Nanobody design against an ERCC4 domain-containing protein

The target is an ERCC4 domain-containing protein from Anaerotignum, and its sequence here may represent just one domain. The site combines strands, loops and helices, and the binder is a nanobody of 123 residues.

Target: MILLEDTRQQAQKHRAKHEWFAAHDVEVVRTKLVVGDYSLPTDQSVCIDTKAGLLEICGNVTQQHRRFVEELDLAKRLGIQLIILCEEDGIAALEDVKHWSNPRLWHSPKALTGEKLYKILKSIEERHGCRFLFCRKADAGQMIVKLLAAGKAMDGERHG

Starting nanobody: QVQLQESGGGLVQAGGSLRLSCAASGRTDYLFVMGWFRQAPGKEREFVTAIRWLIGRTNYADSVKGRFTISRDNAKNTAYLQMNSLKPEDTAVYYCAGRNGSDLTSPSEVDYWGQGTQVTVSS

Modelled complex:
């Protein structure tokens, strides 16, 4: 399998993903992508943008909101379905964000609560046409491959 | 896993209209394309239309362009097929189809099938 990785992804910050890719015969080709961090060379109409955790997403939807939604809107104009994959241990789905305890609240009373963050992310999905998905940090490489290769039947698979 | 349930089929006169619905349930957060295929007696299942779920971009088979419209309701996880100016040639079993991937133009690309609903157009 060949995976495109955006050149803005710094290799030292994504070592676990690269180790998983090497161990599973995933060849990584680095190239500049118009949006997102990962895509397939054969089908770039789905892209994955990875986030290191909910704290990064908080920054995206507060201080960097305009730039963040501009990228989502660009993807939509280009016909690209953009998946935001958040690598946050202990969060499995968007609904779980409601109960996330933001560690910044201890020292910053203006930091987003989990409930407020959930409402913001739900609104972004509806207004800008993306999807927030979640995985453990250790599972990110596998999840990227699963999401980009989704819908490809394995030989001999049966539908139950 | 995703389950798809069609409704709205039936008998209609040529020139008439019919609206099909397809409700998705289960792990719909992984469902990125929905659409419709149809199969007339003695023929292969053929593509009718699809919608890219997150962005709302649509595509249509040439035989239905201008007559059929696909739409979505994200809150209900439901796709609709509005069929106008129906012809006897539109008589078929209509199958809702879903995919986790990016394009949906052939039956081999479909990850989830509905059970089908009969549409019959009388002259």
């Amino acid at each position: 399998m060949i995976l495109l990785e955006d050149t803005r992804q710094q290799a030292q910050k994504h070592r676990a993903k690269h180790e998983w890719f090497a161990a599973h015969d995933v060849e990584v080709v680095r190239t500049k992508l118009v949006v997102g961090d990962y895509s397939l060379p054969t089908d770039q109409s789905v892209c994955i943008d990875t986030k290191a955790g909910l704290l990064e997403i908080c920054g995206n939807v507060t201080q960097q909101h305009r730039r963040f939604v501009e990228e989502l809107d660009l993807a939509k104009r280009l016909g690209i379905q953009l998946i935001i994959l958040c690598e946050e241990d202990g969060i499995a789905a968007l609904e779980d964000v409601k109960h996330w305890s933001n560690p910044r609240l201890w020292h910053s009373p203006k930091a987003l609560t989990g409930e407020k963050l959930y409402k913001i992310l739900k609104s972004i999905e509806e207004r800008h046409g993306c999807r927030f998905l979640f995985c453990r940090k250790a599972d990110a490489g596998q999840m990227i491959v699963k999401l980009l290769a989704a819908g490809k039947a394995m030989d001999g698979e049966r539908h139950g | 896993q995703v389950q798809l349930q069609e409704s709205g089929g039936g008998l209609v006169q040529a020139g008439g209209s019919l609206r099909l619905s397809c409700a998705a349930s289960g792990r719909t957060d992984y469902l990125f394309v929905m659409g419709w295929f149809r199969q007339a007696p003695g023929k292969e299942r053929e593509f009718v239309t699809a919608i890219r779920w997150l962005i709302g971009r649509t595509n249509y088979a040439d035989s239905v362009k201008g007559r059929f419209t696909i739409s979505r309701d994200n809150a209900k996880n439901t796709a609709y097929l509005q069929m106008n100016s129906l012809k006897p040639e539109d008589t078929a079993v209509y199958y809702c189809a879903g995919r986790n991937g990016s394009d949906l133009t052939s039956p081999s690309e479909v990850d989830y099938w509905g059970q089908g609903t009969q549409v019959t157009v009388s002259s």

The site includes the target's strand residues Gln81, Ile83, Arg131 and Leu133, and a helix running through Met143, Leu147 and Ala150. Residues are numbered sequentially along each chain, without an antibody numbering scheme. Mutations always concern the nanobody, and each round starts from the best design so far. All structures and binding changes are computed, and none is measured in the lab.

Round 1. Problem: Gly101, in CDR3, only grazes the target's Val46, Gln81 and Ala150. True or false: Gly101→Glu is predicted to favor binding. Solution: False; it is predicted to disfavor binding strongly, and the starting design stays. The variant has no reliable placement on the target. A plausible reason is that glutamate brings a negative charge against a largely nonpolar patch, where it would lose water without gaining a partner.

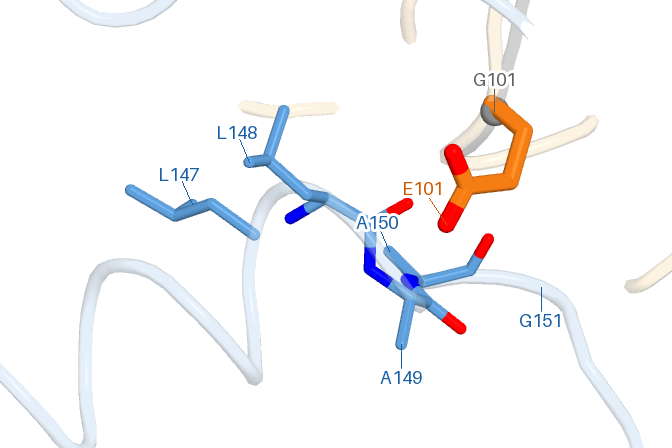
Gly101→Glu overlaid on the earlier pose near the target's Leu147 and Ala150, with the old side chain gray, the new one orange and target residues blue. The close-ups each come from a single predicted structure, whose polar contacts are dashed; the text goes by what most predictions agree on, which may be fewer bonds.

Round 2. Problem: Arg52, in CDR2, hydrogen-bonds to the backbone of the target's Gly79 and rests against Gln81. Would Arg52→Leu bind more tightly or more loosely in the model? Solution: Far more loosely, by prediction, so arginine stays. No convincing complex emerges. Leucine is shorter and has no side-chain hydrogen-bond donor, so the lost polar link is a likely cause.

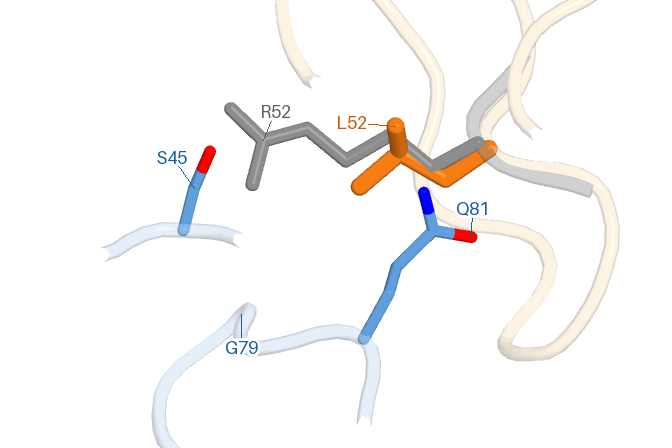
Arg52→Leu overlaid on the earlier pose, with the target's Ser45, Gly79 and Gln81.

Round 3. Problem: Asp29, in CDR1, makes a backbone hydrogen bond with the target's Arg131 and touches Leu133. If we introduce Asp29→Tyr, does predicted binding go down? Solution: No, it holds about steady, and the mutation is not kept. Tyrosine preserves both contacts, although the nanobody's Tyr30 loses touch with Leu133. A bond made through the backbone needs no particular side chain, which may explain the tolerance.

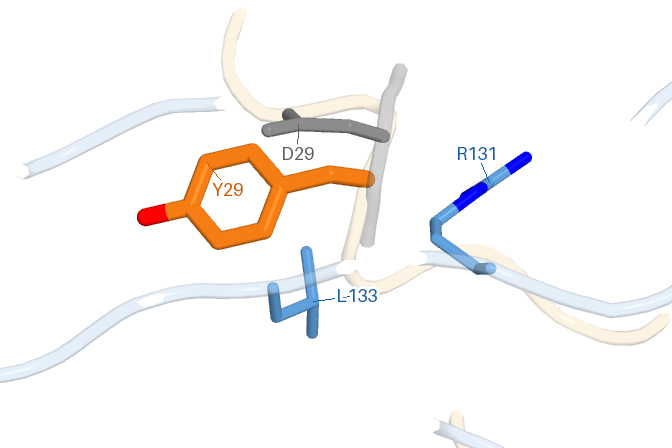
Asp29→Tyr beside the target's Arg131 and Leu133.

Round 4. Problem: Arg57, in CDR2, lightly brushes the target's Leu78 and Gly79. True or false: Arg57→His is expected to favor binding. Solution: True; predicted binding improves, and His57 is carried forward. Histidine is just as peripheral, skimming the target's Lys76 and Gly79. Removing a positive charge near that lysine might help, but the contacts themselves do not explain the gain.

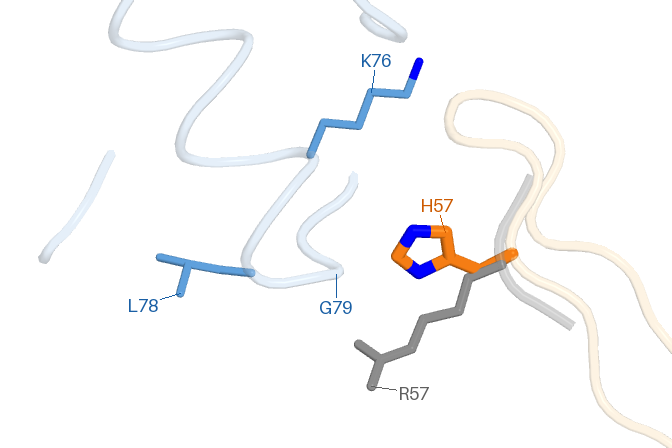
Arg57→His near the target's Lys76, Leu78 and Gly79.

Round 5. Problem: Trp53, in CDR2, forms a backbone hydrogen bond with the target's Gln81. Is Trp53→Tyr predicted to tighten or loosen binding? Solution: To loosen it greatly, so tryptophan remains. The variant cannot be positioned with confidence. Since tyrosine could make the same backbone bond, that contact does not account for the loss. Perhaps the larger ring supports the shape of the loop.

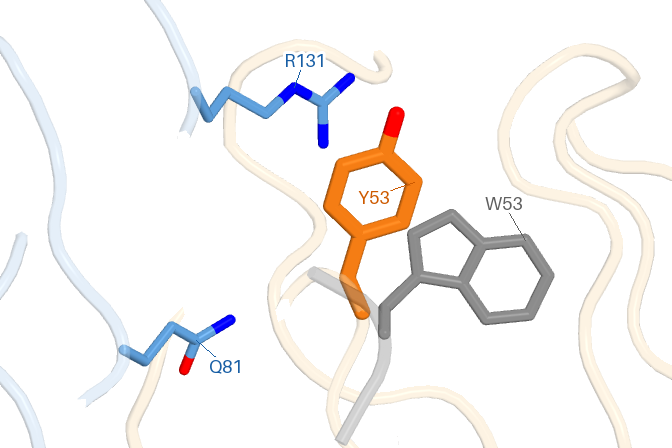
Trp53→Tyr with the target's Gln81 and Arg131.

Round 6. Problem: Thr28, in CDR1, makes only glancing contact with the target's Arg131. Does computed binding fall with Thr28→Trp? Solution: Yes, it drops sharply, and the mutation is discarded. The model finds no dependable binding arrangement. A bulky ring may crowd the interface or reshape CDR1, though threonine's slight contact offers little evidence for either.

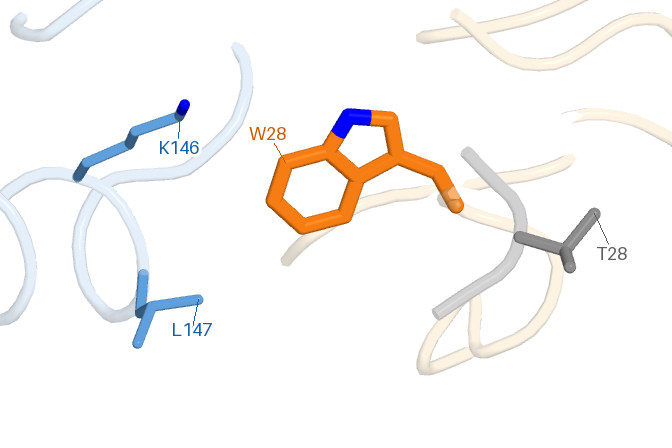
Thr28→Trp overlaid on the earlier pose, with the target's Lys146 and Leu147.

Round 7. Problem: In CDR2, Leu54 makes a backbone hydrogen bond with the target's Gln81 and packs against Gln81, Cys130 and Arg131, while Ile55 lies against Lys76, Gly79 and Gln81. True or false: Leu54→Thr together with Ile55→Thr is predicted to favor binding. Solution: False; the pair is predicted to weaken it severely, and neither is kept. The complex becomes uncertain. Two smaller, more polar side chains probably cover this surface poorly, but this round cannot divide the blame between them.

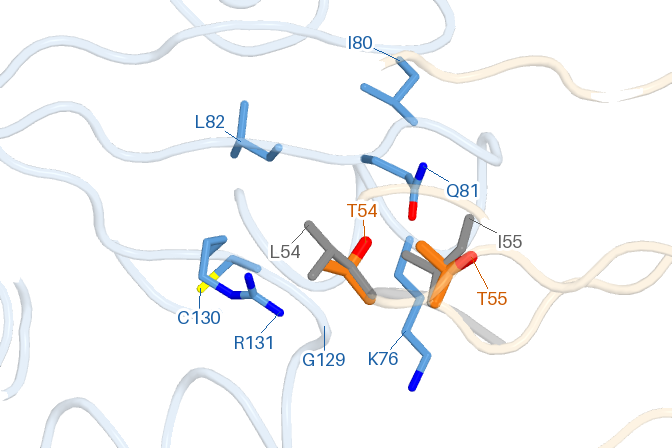
Leu54→Thr and Ile55→Thr overlaid on the earlier pose, with the target's Lys76, Gln81, Cys130 and Arg131.

Round 8. Problem: In CDR3, Asn100 leans on the target's Ala150, and Thr105 has no lasting contact with the target. With Asn100→Gly and Thr105→Ser, is binding expected to be tighter or looser? Solution: Tighter, in the model, and both mutations join His57. Gly100 just skims the target's Ala150 and Gly151, and Ser105 still makes no regular contact. Glycine might let the loop settle more easily beside the helix, but the contacts show no clear gain and neither mutation can be credited alone.

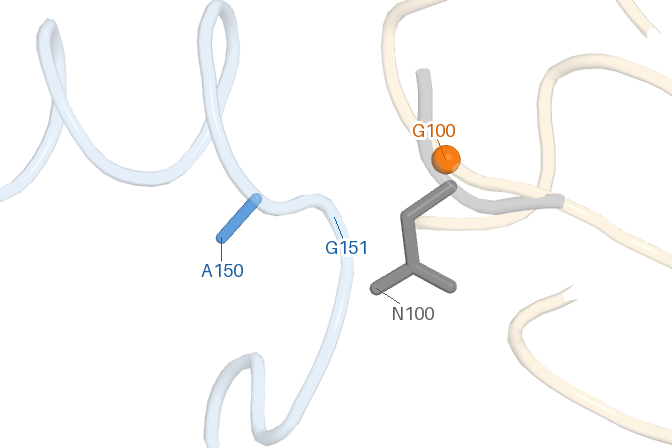
Asn100→Gly next to the target's Ala150 and Gly151.

Round 9. Problem: Ile55 in CDR2 sits against the target's Lys76, Gly79 and Gln81, and Asp111 in CDR3 against Gly151. If we introduce Ile55→Gln and Asp111→Ala, does predicted binding go down? Solution: Yes, by a wide margin, so both are dropped. No trustworthy pose results. Glutamine may be too polar to replace isoleucine's packing, and alanine may remove support from CDR3; either or both could be responsible.

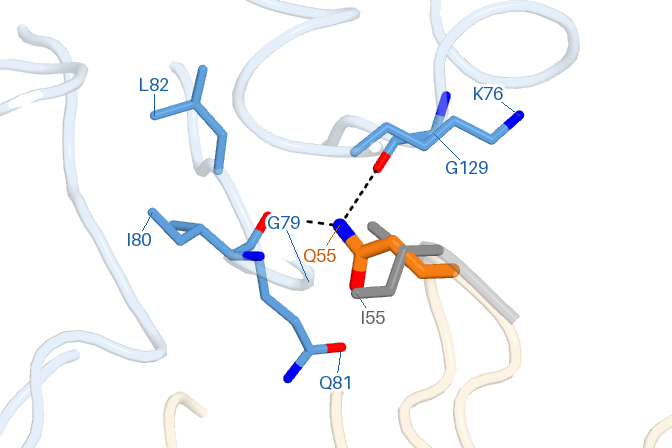
Ile55→Gln with the target's Lys76, Gly79 and Gln81.

Round 10. Problem: Tyr30, in CDR1, now touches the target's Leu133, Leu147 and Met154. Leu54 keeps its backbone bond to Gln81 and contacts Gln81, Gly129, Cys130 and Arg131. True or false: Tyr30→Phe with Leu54→Asn is expected to favor binding. Solution: False; predicted binding is far weaker, and the best design so far stands. The variant's placement is unresolved. Phenylalanine removes only a hydroxyl, whereas asparagine makes a hydrophobic side chain polar. That makes position 54 the likelier cause, although the pair does not prove it.

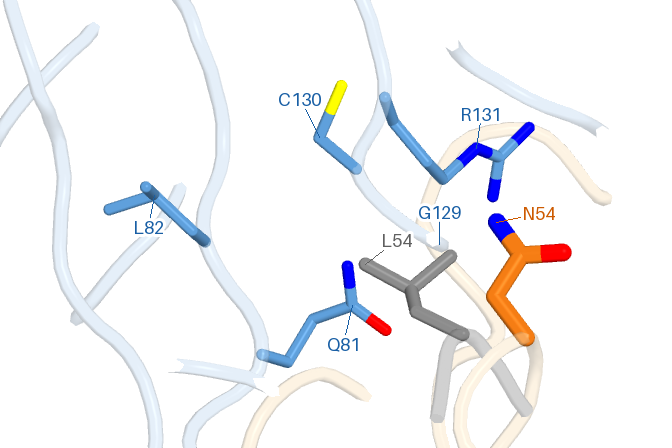
Leu54→Asn with the target's Gln81, Gly129, Cys130 and Arg131.

Round 11. Problem: Ile55 still lies against the target's Lys76, Gly79 and Gln81. Would Ile55→Thr on its own bind more tightly or more loosely in the model? Solution: More loosely, by prediction, so isoleucine stays. Threonine keeps Gly79 and Gln81 but no longer reaches Lys76. Elsewhere, the nanobody's Arg99 gains a hydrogen bond to the backbone of Ala150 and a contact with Gly151, while its Leu54 loses Gly129 and its Asp111 loses Gly151. Threonine branches like isoleucine, so the missing length and nonpolar surface probably matter. The milder loss than in round 7 suggests that Leu54→Thr contributed there, though the background design differs.

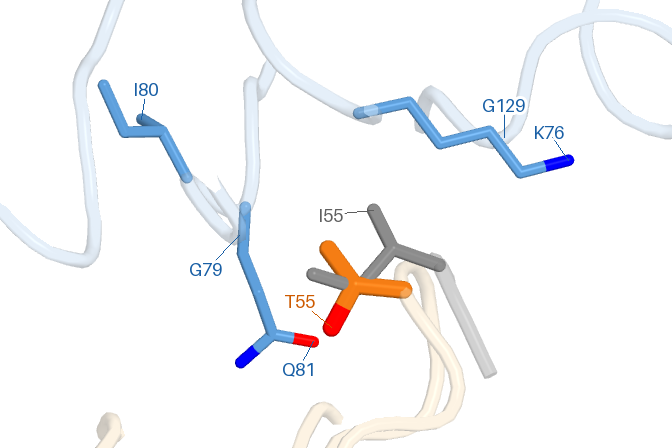
Ile55→Thr with the target's Lys76, Gly79 and Gln81.

Round 12. Problem: Leu54 is backbone-bonded to the target's Gln81 and nestles among Gln81, Gly129, Cys130 and Arg131. Does computed binding fall with Leu54→Ile? Solution: Yes, it falls, and leucine is retained. Isoleucine keeps all those contacts, but the nanobody's Phe32 comes away from Arg131. The two side chains are isomers, so shape is the likely issue: branching closer to the backbone may disturb the surrounding fit.

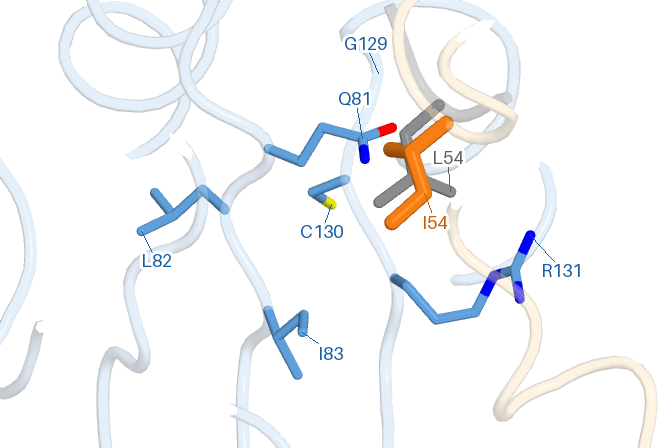
Leu54→Ile with the target's Gln81, Gly129, Cys130 and Arg131.

Round 13. Problem: Leu104, in CDR3, has no persistent contact with the target. True or false: Leu104→Arg is predicted to favor binding. Solution: True; it is predicted to strengthen binding, and Arg104 is carried forward. Arginine makes no steady contact either, but the nanobody shifts on the target and its Phe32 now meets the target's Leu147. The benefit seems indirect, perhaps through a change in CDR3's shape, and the contacts do not reveal why the shift occurs.

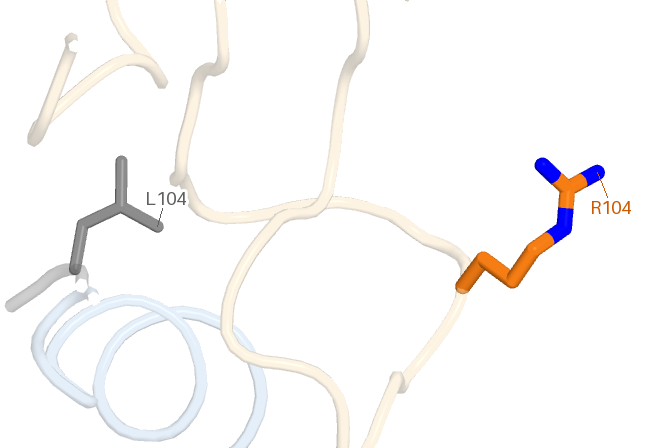
Leu104→Arg with the old binder overlaid on the new pose and no target residue close enough to draw.

Round 14. Problem: Leu54 now contacts the target's Gln81, Cys130 and Arg131, with its backbone bond to Gln81 intact. Is Leu54→Gln expected to tighten or loosen binding? Solution: To loosen it drastically, in the model, so leucine stays. The variant has no well-defined place on the target. Here position 54 changes alone, and the result agrees with the pairs containing threonine and asparagine. Together with round 12, it suggests that this spot needs both a nonpolar side chain and leucine's shape.

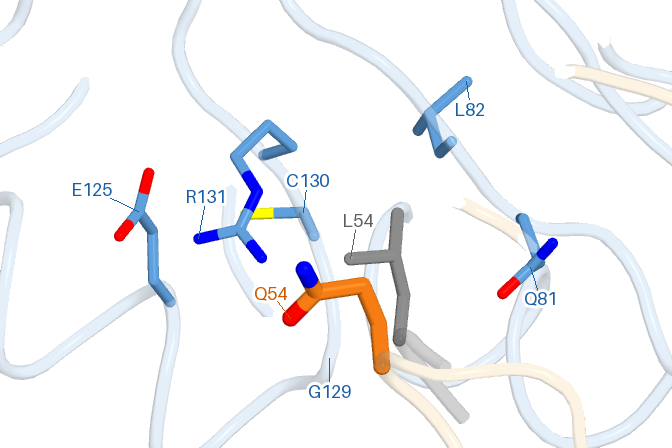
Leu54→Gln overlaid on the earlier pose, with the target's Gln81, Cys130 and Arg131.

Round 15. Problem: Gly101 now just brushes the target's Leu147 and Ala150. If we introduce Gly101→Leu, does predicted binding go down? Solution: No, it goes up, and Leu101 is kept. Leucine packs against the target's Met143, Lys146 and Leu147. The nanobody's Phe32 also gains Leu133, while its Tyr30 loses Leu147. Leucine probably covers a hydrophobic face of the helix that glycine leaves open. This points to charge rather than bulk as glutamate's problem in round 1, although the design has changed since then.

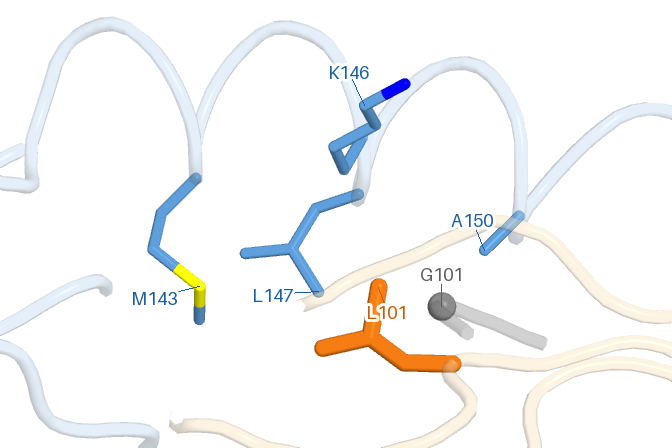
Gly101→Leu with the target's Met143, Lys146, Leu147 and Ala150.

The best design overall carries Arg57→His, Asn100→Gly, Gly101→Leu, Leu104→Arg and Thr105→Ser. It is predicted to bind far better than the starting nanobody, and its modelled interface is confident.

Final nanobody: QVQLQESGGGLVQAGGSLRLSCAASGRTDYLFVMGWFRQAPGKEREFVTAIRWLIGHTNYADSVKGRFTISRDNAKNTAYLQMNSLKPEDTAVYYCAGRGLSDRSSPSEVDYWGQGTQVTVSS

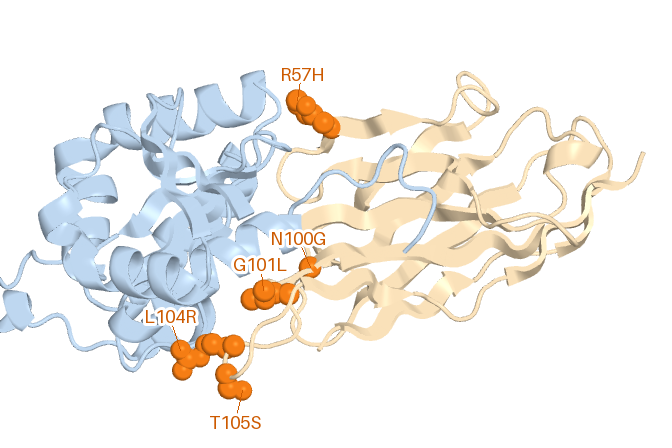
The final complex, with the target pale blue, the nanobody pale orange and side chains that differ from the start as orange spheres.

The predictions favor a binder that grips the target's Gln81 strand and covers the nonpolar surface beside it. The nanobody's Phe32, Trp53 and Leu54 all make backbone hydrogen bonds with Gln81. CDR2 does best with tryptophan at 53, leucine at 54 and isoleucine at 55. Position 52 appears to need a long hydrogen-bond donor: in the final model, its arginine bonds to the target's Ser45 and the backbone of Gly151.

On the helix, the predictions favor a hydrophobic side chain at nanobody position 101, facing the target's Met143, Lys146 and Leu147. The nanobody's Phe32 spans the target's Ile83, Leu133 and Leu147; its Val33, Phe37, Phe47, Ala50 and Ala97 surround the target's Met154; and its Arg99 bonds to the backbone of Ala153. No round tests those positions. Position 29 tolerates tyrosine, while His57, Arg104 and the Gly100 and Ser105 pair are favored despite little or no direct contact.

The changes to avoid, on these predictions, are glutamate at 101, tryptophan at 28, leucine at 52 and polar side chains at 54 or 55. Even the conservative swaps Trp53→Tyr and Leu54→Ile are disfavored, suggesting that this target needs a close match in shape as well as chemistry.